Researcher: The target is deoxyuridine 5'-triphosphate nucleotidohydrolase from Flavobacterium johnsoniae, with this sequence: MKIQIINKSRHDLPNYETIASAGMDLRANIIEPITLKPLERTIVKTGLFIELPIGYEAQVRPRSGLAAKKGVTVLNSPGTVDADYRGEIGVILVNLSNEEFVIENGERIAQLIIAKHERAEWIEVEELSETSRGEGGFGSTGVK

The starting design is a 64-residue minibinder: GKSAEELMIEAAMREVAYYEKKGAPKRKEAMKRFKELKKQGKATYKSALEMFAVFAEVEEEEAR

Co-folded model of the target and the binder:
Amino acid sequence: MKIQIINKSRHDLPNYETIASAGMDLRANIIEPITLKPLERTIVKTGLFIELPIGYEAQVRPRSGLAAKKGVTVLNSPGTVDADYRGEIGVILVNLSNEEFVIENGERIAQLIIAKHERAEWIEVEELSETSRGEGGFGSTGVK
Amino acid sequence: GKSAEELMIEAAMREVAYYEKKGAPKRKEAMKRFKELKKQGKATYKSALEMFAVFAEVEEEEAR
């Protein structure tokens, strides 16, 4: 699909590495390196601005290699970019390791995934159908 | 506050939820192993990183 993008960064536009890739790497666009101490978080700017079609979102998700090798992930994954958001795409990185991590300019720090979403129309009722789960849920989507 | 281990396990579970219906047999096998450890209360910081390492391997293989 076609998506309008403004690139105010010093880096090339993100791309899909393969035809099978679901995400595109996001690069840090920063003036000087950022040091993250254990359990510190920061918002890292990308210099990218997008206009999504209605019915689509973008998700900011971690790079698996960064998590595996350095214990650094995206705090609010999946970070949602709404179709009407025109601000800079930012990445909230958190250091979950016991060592300092230095973010360099141009480093690939997250991935961006374009996803279609549904929009709910409520049908208000007084009762719902029964299921074996009933009121039991996982409680997992909101973390706890 | 949550510990770094709890946060890493939660981060791992968010990526499991994302990749669960996506292909790649290696990714599915790694997620199954991590989910089983989580269910048994045996998931650790190390086991979460091991799952992410498999995800990284799949990404590199697909990039070739």
């Amino acid at each position: 699909m076609k998506i309008q993008i403004i690139n105010k960064s010093r880096h090339d536009l993100p791309n899909y590495e393969t035809i099978a890739s679901a995400g595109m790497d996001l690069r840090a666009n920063i003036i000087e390196p950022i040091t993250l101490k254990p359990l510190e978080r920061t918002i890292v700017k990308t210099g990218l601005f997008i206009e999504l079609p209605i019915g689509y979102e973008a998700q900011v998700r971690p790079r698996s290699g960064l998590a595996a090798k350095k214990g650094v992930t995206v705090l609010n994954s999946p970070g949602t970019v709404d179709a009407d958001y025109r601000g800079e795409i930012g990445v909230i990185l958190v250091n979950l390791s016991n060592e300092e991590f230095v973010i360099e300019n141009g480093e690939r720090i997250a991935q961006l995934i374009i996803a279609k979403h549904e929009r709910a129309e409520w049908i208000e009722v007084e009762e719902l159908s029964e299921t074996s789960r009933g009121e039991g849920g996982f409680g997992s989507t909101g973390v706890k | 506050g949550k510990s770094a281990e709890e946060l890493m396990i939660e981060a791992a579970m968010r990526e499991v939820a994302y990749y669960e219906k996506k292909g790649a047999p290696k990714r599915k096998e790694a997620m199954k192993r991590f989910k089983e450890l989580k269910k048994q209360g045996k998931a650790t910081y190390k086991s979460a990183l091991e799952m992410f390492a498999v995800f990284a391997e799949v990404e590199e293989e697909e990039a070739r």

How does it sit?

Modeller: Every structure and binding effect here is computed, not measured. The binder uses helices 1 and 3. On helix 1, L7 and M8 rest against target L96, R14 and E15 hydrogen-bond to target S77, and E15 and Y18 meet target R61. On helix 3, Y45 contacts target L96, F52 covers the target helix bearing S64, A67 and A68, and E59 hydrogen-bonds to that serine.

Researcher: With that as the baseline, what do R14K and L49K do?

Modeller: Predicted binding is weaker, and the design has no reliable placement. Lysine may not reproduce R14's hydrogen bond to the target S77 backbone, though L49, on helix 3 beside target A67 and A68, also changes.

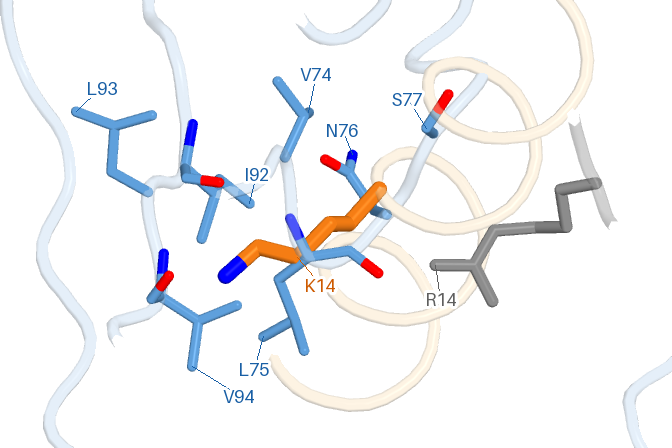
R14K overlaid on the baseline pose near target L75 and S77, with the old side chain gray, the new orange and target residues blue. These views use one predicted model apiece and draw its polar contacts as dashes; some don't hold up in repeat predictions, and the text doesn't count them.

Researcher: What about A48V, L49F and A53R on helix 3?

Modeller: They are predicted to weaken binding, leaving the pose uncertain. A48 has no regular target partner, while L49 and A53 only graze target A68. All grow larger, so crowding is possible.

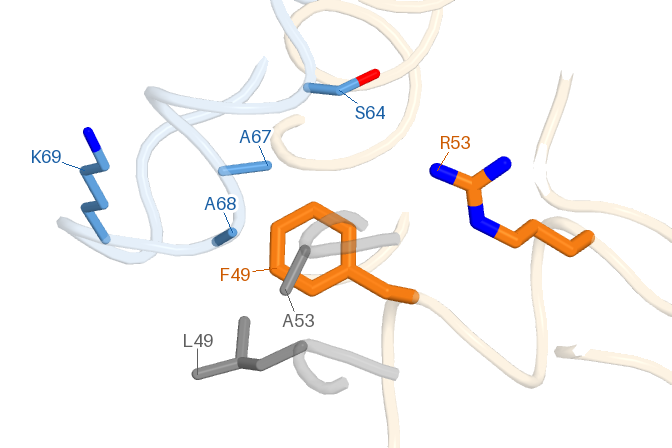
L49F and A53R overlaid on the baseline pose near target A67, A68 and K69.

Researcher: And Y18H, F55Y and E62D?

Modeller: Predicted binding is weaker, without a dependable pose. Histidine offers less surface than Y18 lays against target R61 and I113. That may matter more than the light helix 3 contacts of F55 with target S64 and E62 with target T18.

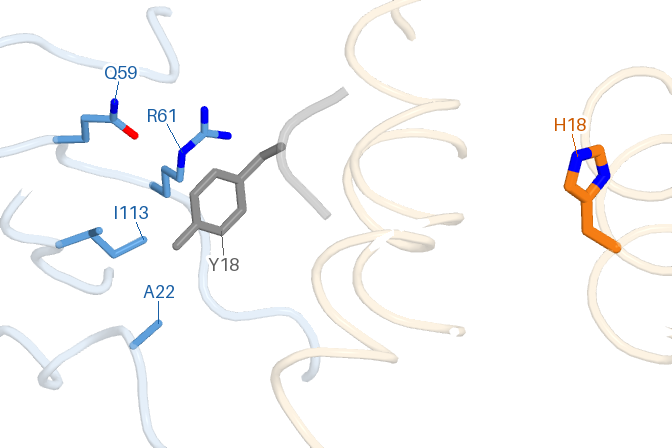
Y18H overlaid on the baseline pose near target R61 and I113.

Researcher: How do K2H, E15Q and F52P fare?

Modeller: This design is predicted to bind more weakly, and its position is unresolved. K2 sits in a loop outside the interface. Glutamine lacks the charge for E15's salt bridge with target R61, while proline removes F52's ring and may distort helix 3.

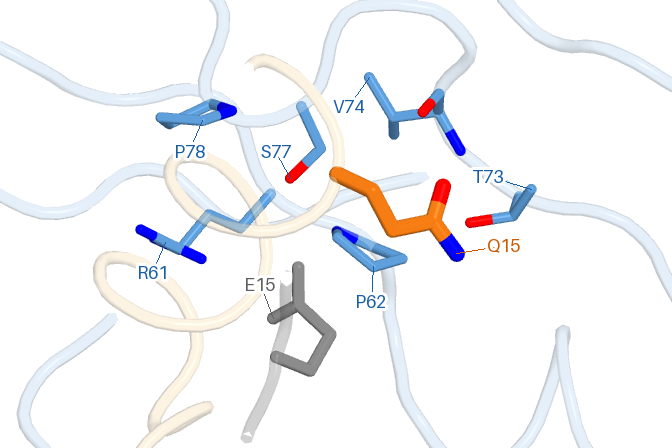
E15Q overlaid on the baseline pose near target R61, P62 and S77.

Researcher: Suppose the mutations are E15Y, Y18Q and L49V.

Modeller: Predicted binding is weaker, with no trustworthy pose. Besides shortening L49, this replaces both the acid and the ring that meet target R61, a plausible cause.

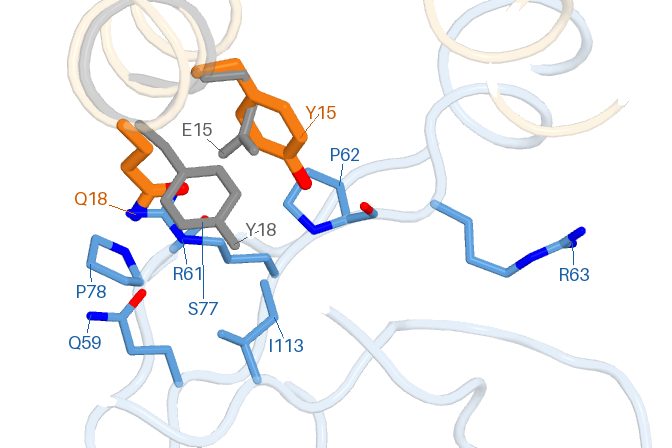
E15Y and Y18Q overlaid on the baseline pose near target R61 and I113.

Researcher: What happens with A11S, A24E and K46E?

Modeller: Predicted binding is much stronger, and this becomes the baseline. On helix 1, A11 only brushed target T73; serine's small hydroxyl now hydrogen-bonds to it, and binder A4 settles against target L96. Position 24, in a loop, and 46, on helix 3, stay outside the interface. Serine is the likeliest contributor, but no design isolates it.

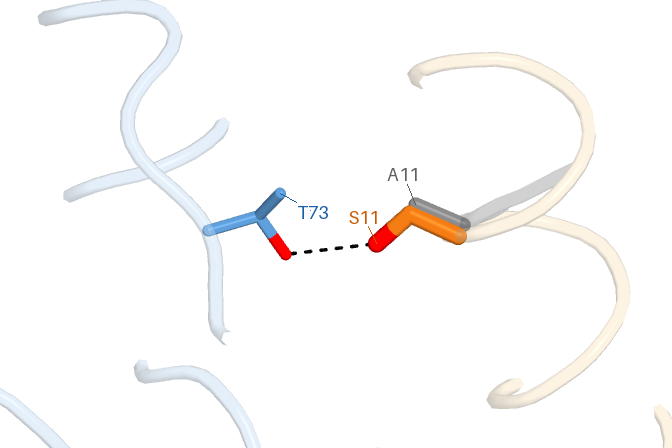
A11S beside target T73.

Researcher: What do F52H and E62S do?

Modeller: They are predicted to weaken binding greatly, and the pose becomes unreliable. Smaller, polar histidine probably suits target A67 and A68 less than phenylalanine does. E62 hydrogen-bonds to target T18 in this baseline, but through its backbone, which serine retains.

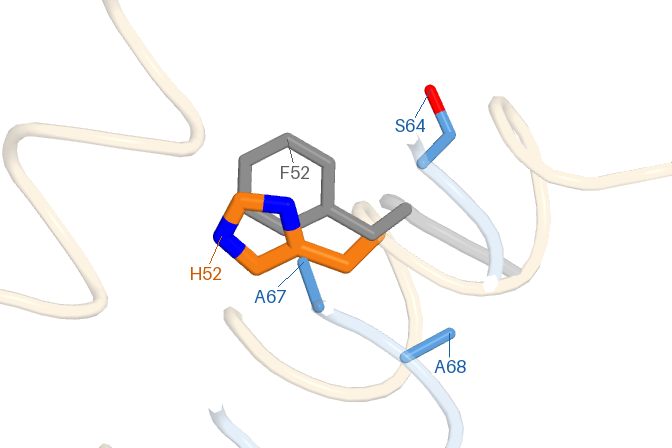
F52H overlaid on the baseline pose near target S64, A67 and A68.

Researcher: And S11E, S47T and L49I?

Modeller: Predicted binding is much weaker, with no clear placement. Glutamate may be too large for serine's spot against target T73. The helix 3 mutations are milder, at positions with little or no target contact.

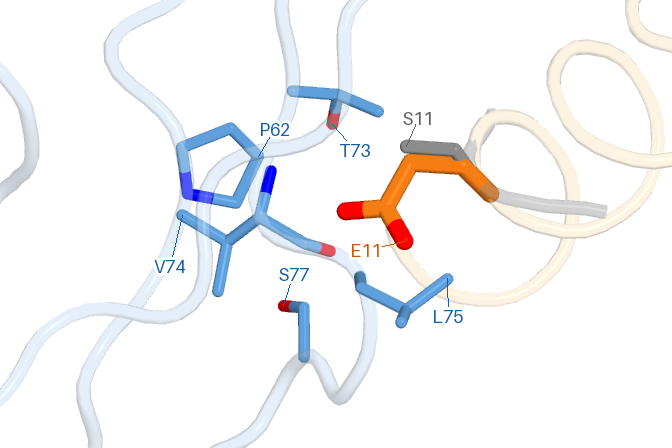
S11E overlaid on the baseline pose near target T73 and L75.

Researcher: How about L49M with F52Y?

Modeller: Predicted binding is weaker. Methionine sits more firmly against target A68 than leucine did, and tyrosine keeps phenylalanine's partners, target S64, A67 and A68. The contacts don't explain the decline.

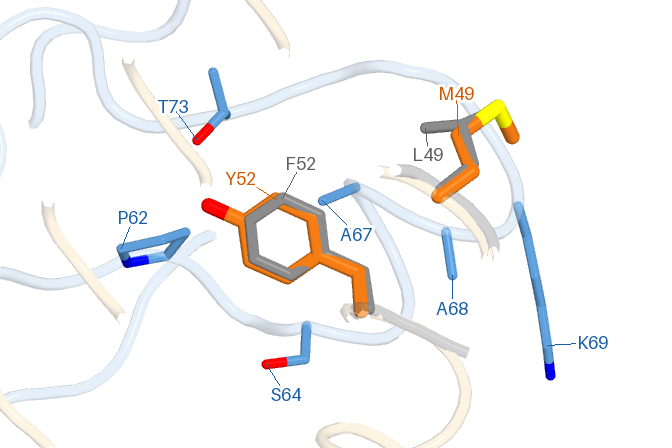
F52Y and L49M beside target S64, A67 and A68.

Researcher: What about E62K and A63G, where helix 3 runs into the tail?

Modeller: They are predicted to strengthen binding, and both join the baseline. Their own contacts fade: position 62 loses its hydrogen bond to target T18, and 63 loosens from target E17. However, binder R64 now lies against target E17 and forms a salt bridge with target D25, and the R14 backbone hydrogen-bonds to target R61. Glycine's flexibility may let the terminal arginine reach those acids.

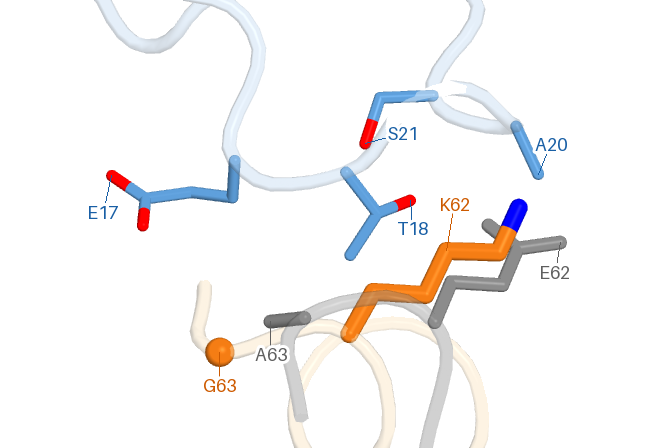
E62K and A63G beside target E17, T18, A20 and S21.

Researcher: What follows from F55S and G63K?

Modeller: Predicted binding is weaker. Serine 55 gains a hydrogen bond to target S64, but binder E59 loses its hold there. Lysine 63 meets target E17 while approaching target R108, whose like charge may repel it.

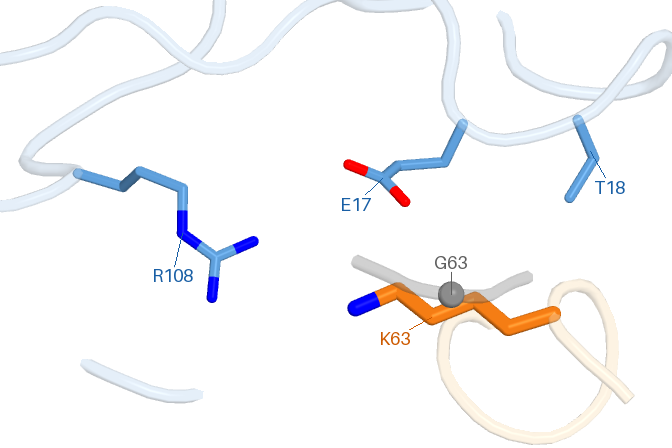
G63K beside target E17, T18 and R108.

Researcher: And K38Y, F55M and E59P?

Modeller: These are predicted to weaken binding. Position 38, on helix 2, stays clear of the target, and 55 still skims target S64. Proline loses E59's hydrogen bonds to that serine. The salt bridges from binder E60 to target K69 and binder R64 to target D25 also vanish, perhaps because proline disturbs the helix end.

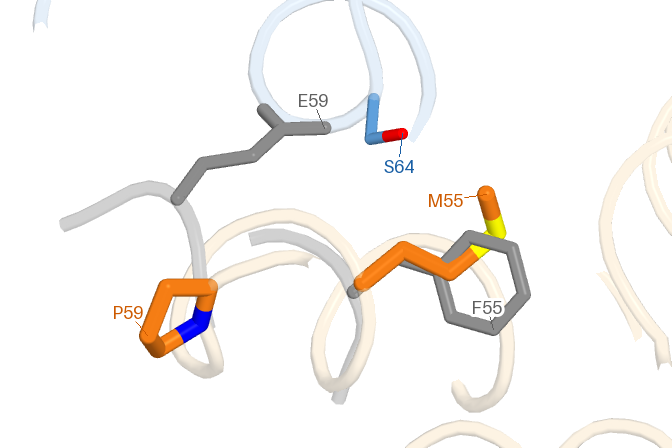
E59P and F55M near target S64, with the old binder overlaid on the new pose.

Researcher: What about L7P, L49K and R64K?

Modeller: Predicted binding is far weaker, and the pose is undetermined. Proline may disrupt helix 1 where L7 meets target L96. Lysine 64 keeps the charge but lacks arginine's branched tip, which may help it engage both target D25 and Q111.

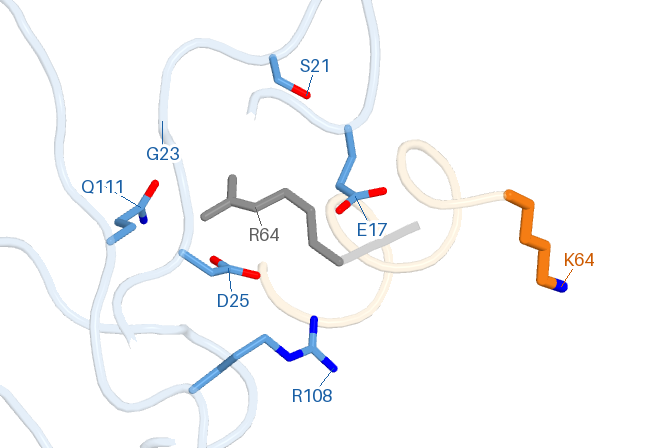
R64K overlaid on the baseline pose near target E17, D25 and Q111.

Researcher: How do L7M, Y19N and L49F compare?

Modeller: The design is predicted to bind much more weakly. M7 still meets target L96, while position 19 on helix 1 loses what is by now a faint contact with target Q111. F49 reaches target G71 and binder F55 leans on target S64, but E59 loosens from that serine. A shifted helix 3 may be the cost.

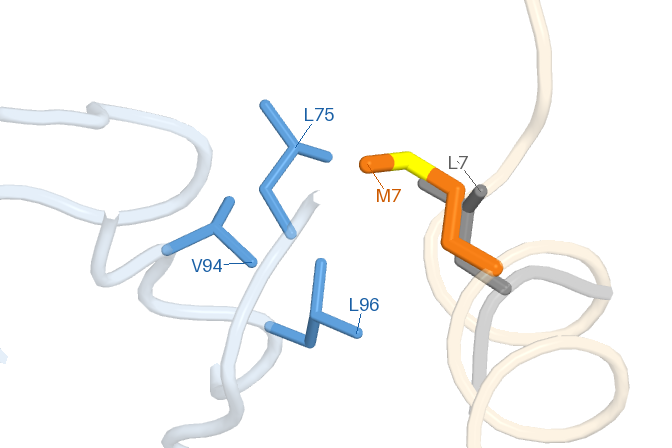
L7M beside target L75, V94 and L96.

Researcher: And S11L, K38V and G63A?

Modeller: Predicted binding is weaker. Leucine trades serine's hydrogen bond to target T73 for contact with target L75, and binder R14 loses its bond to the L75 backbone, perhaps through crowding. Binder E59 also loosens from target S64. V38 stays outside the interface, and A63 only brushes target E17 and T18.

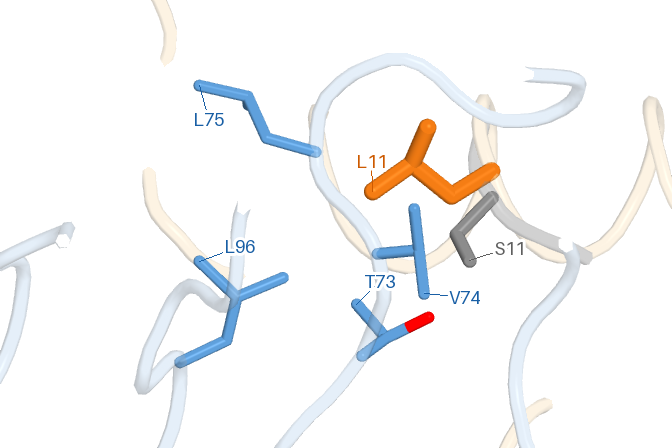
S11L beside target T73 and L75.

Researcher: What do E15N and L49W do?

Modeller: They are predicted to weaken binding sharply, leaving no credible pose. Short, neutral asparagine cannot replace the salt bridge to target R61, and tryptophan may crowd target A67 and A68.

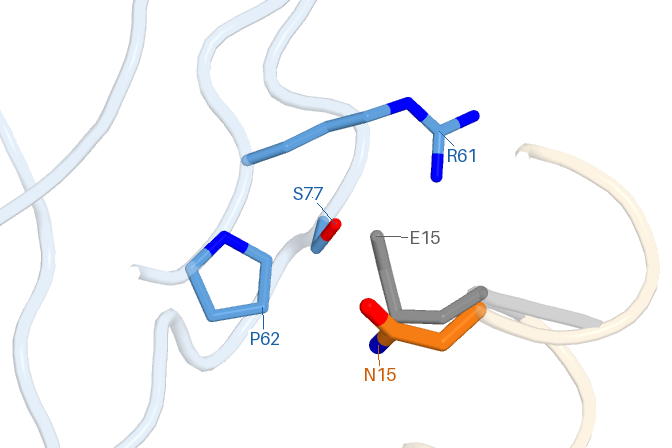
E15N overlaid on the baseline pose near target R61, P62 and S77.

Researcher: What about E59Q, K62A and R64Y?

Modeller: Predicted binding is much weaker. Glutamine leaves target S64 and merely grazes target D25, while tyrosine loses arginine's contacts with target E17, D25 and Q111. A62 rests against target T18, which seems poor compensation.

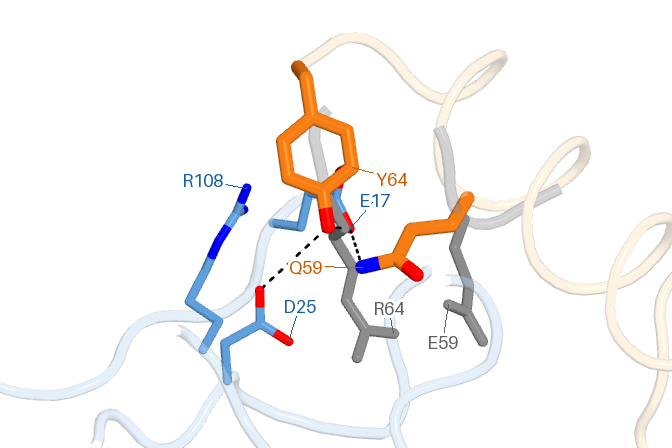
R64Y and E59Q near target E17, D25 and R108, with the old binder overlaid on the new pose.

Researcher: And M8I with E59L?

Modeller: Predicted binding is far weaker, with the placement in doubt. Branched isoleucine may fit against target G71 and L96 less well than flexible methionine, and leucine's side chain cannot hydrogen-bond to target S64.

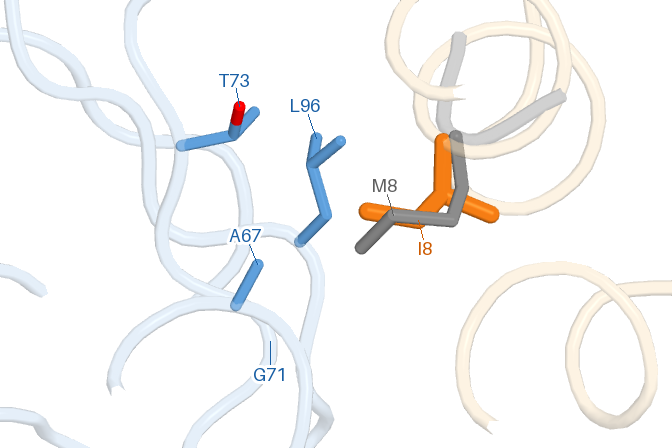
M8I overlaid on the baseline pose near target G71 and L96.

Researcher: How do M31I, L49K and K62E fare?

Modeller: Predicted binding is essentially unchanged, so the baseline stays. Position 31, on helix 2, remains outside the interface, K49 lies against target A68, and position 62 skims the target loop around T18 with either charge. This suggests that neither the charge at 62 nor L49K drives the earlier results, although effects could cancel here.

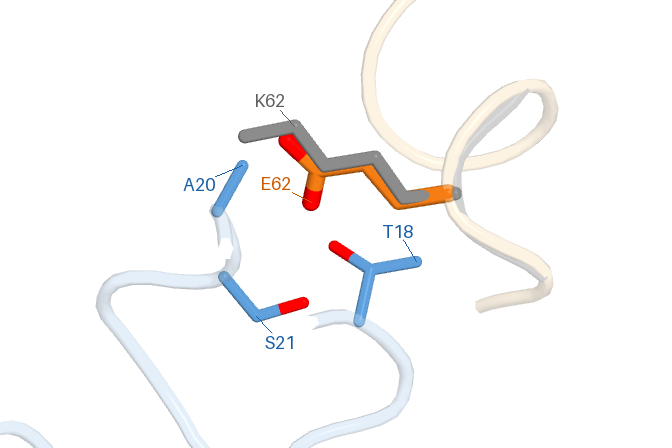
K62E beside target T18, A20 and S21.

Researcher: Which design is best overall?

Modeller: The one carrying A11S, A24E, K46E, E62K and A63G. Its modelled interface is confident, and its predicted binding is much stronger than the starting design's: GKSAEELMIESAMREVAYYEKKGEPKRKEAMKRFKELKKQGKATYESALEMFAVFAEVEEEKGR

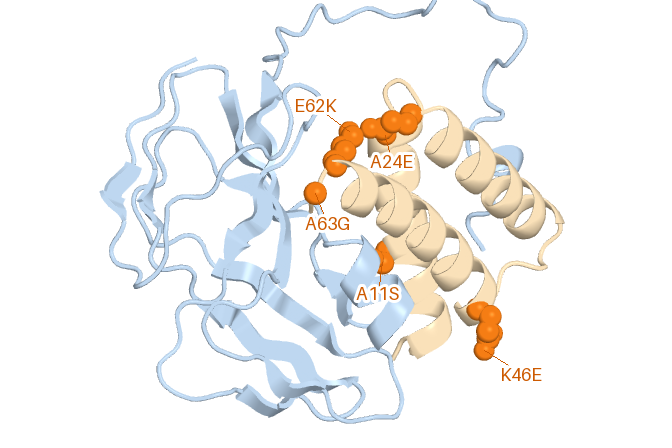
The final complex, with the target pale blue, the binder pale orange and side chains that differ from the start as orange spheres.

Researcher: What does this target want from a binder?

Modeller: The predictions favor nonpolar L7 and M8 against target L96, with Y45 alongside, and a small hydroxyl at 11 for target T73. They favor arginine at 14 for the target L75 and S77 backbone, glutamate at 15 and tyrosine at 18 for target R61, and phenylalanine at 52 over target A67 and A68. Toward the tail, they favor E59 for target S64, E60 for target K69, and a flexible G63 before R64, which reaches target D25.

They disfavor prolines in the binding helices, large side chains at 11, aromatics at 49, a positive charge at 63, and losing the charges at 15, 59 or 64. Because every design combines mutations, each single-position preference remains an inference.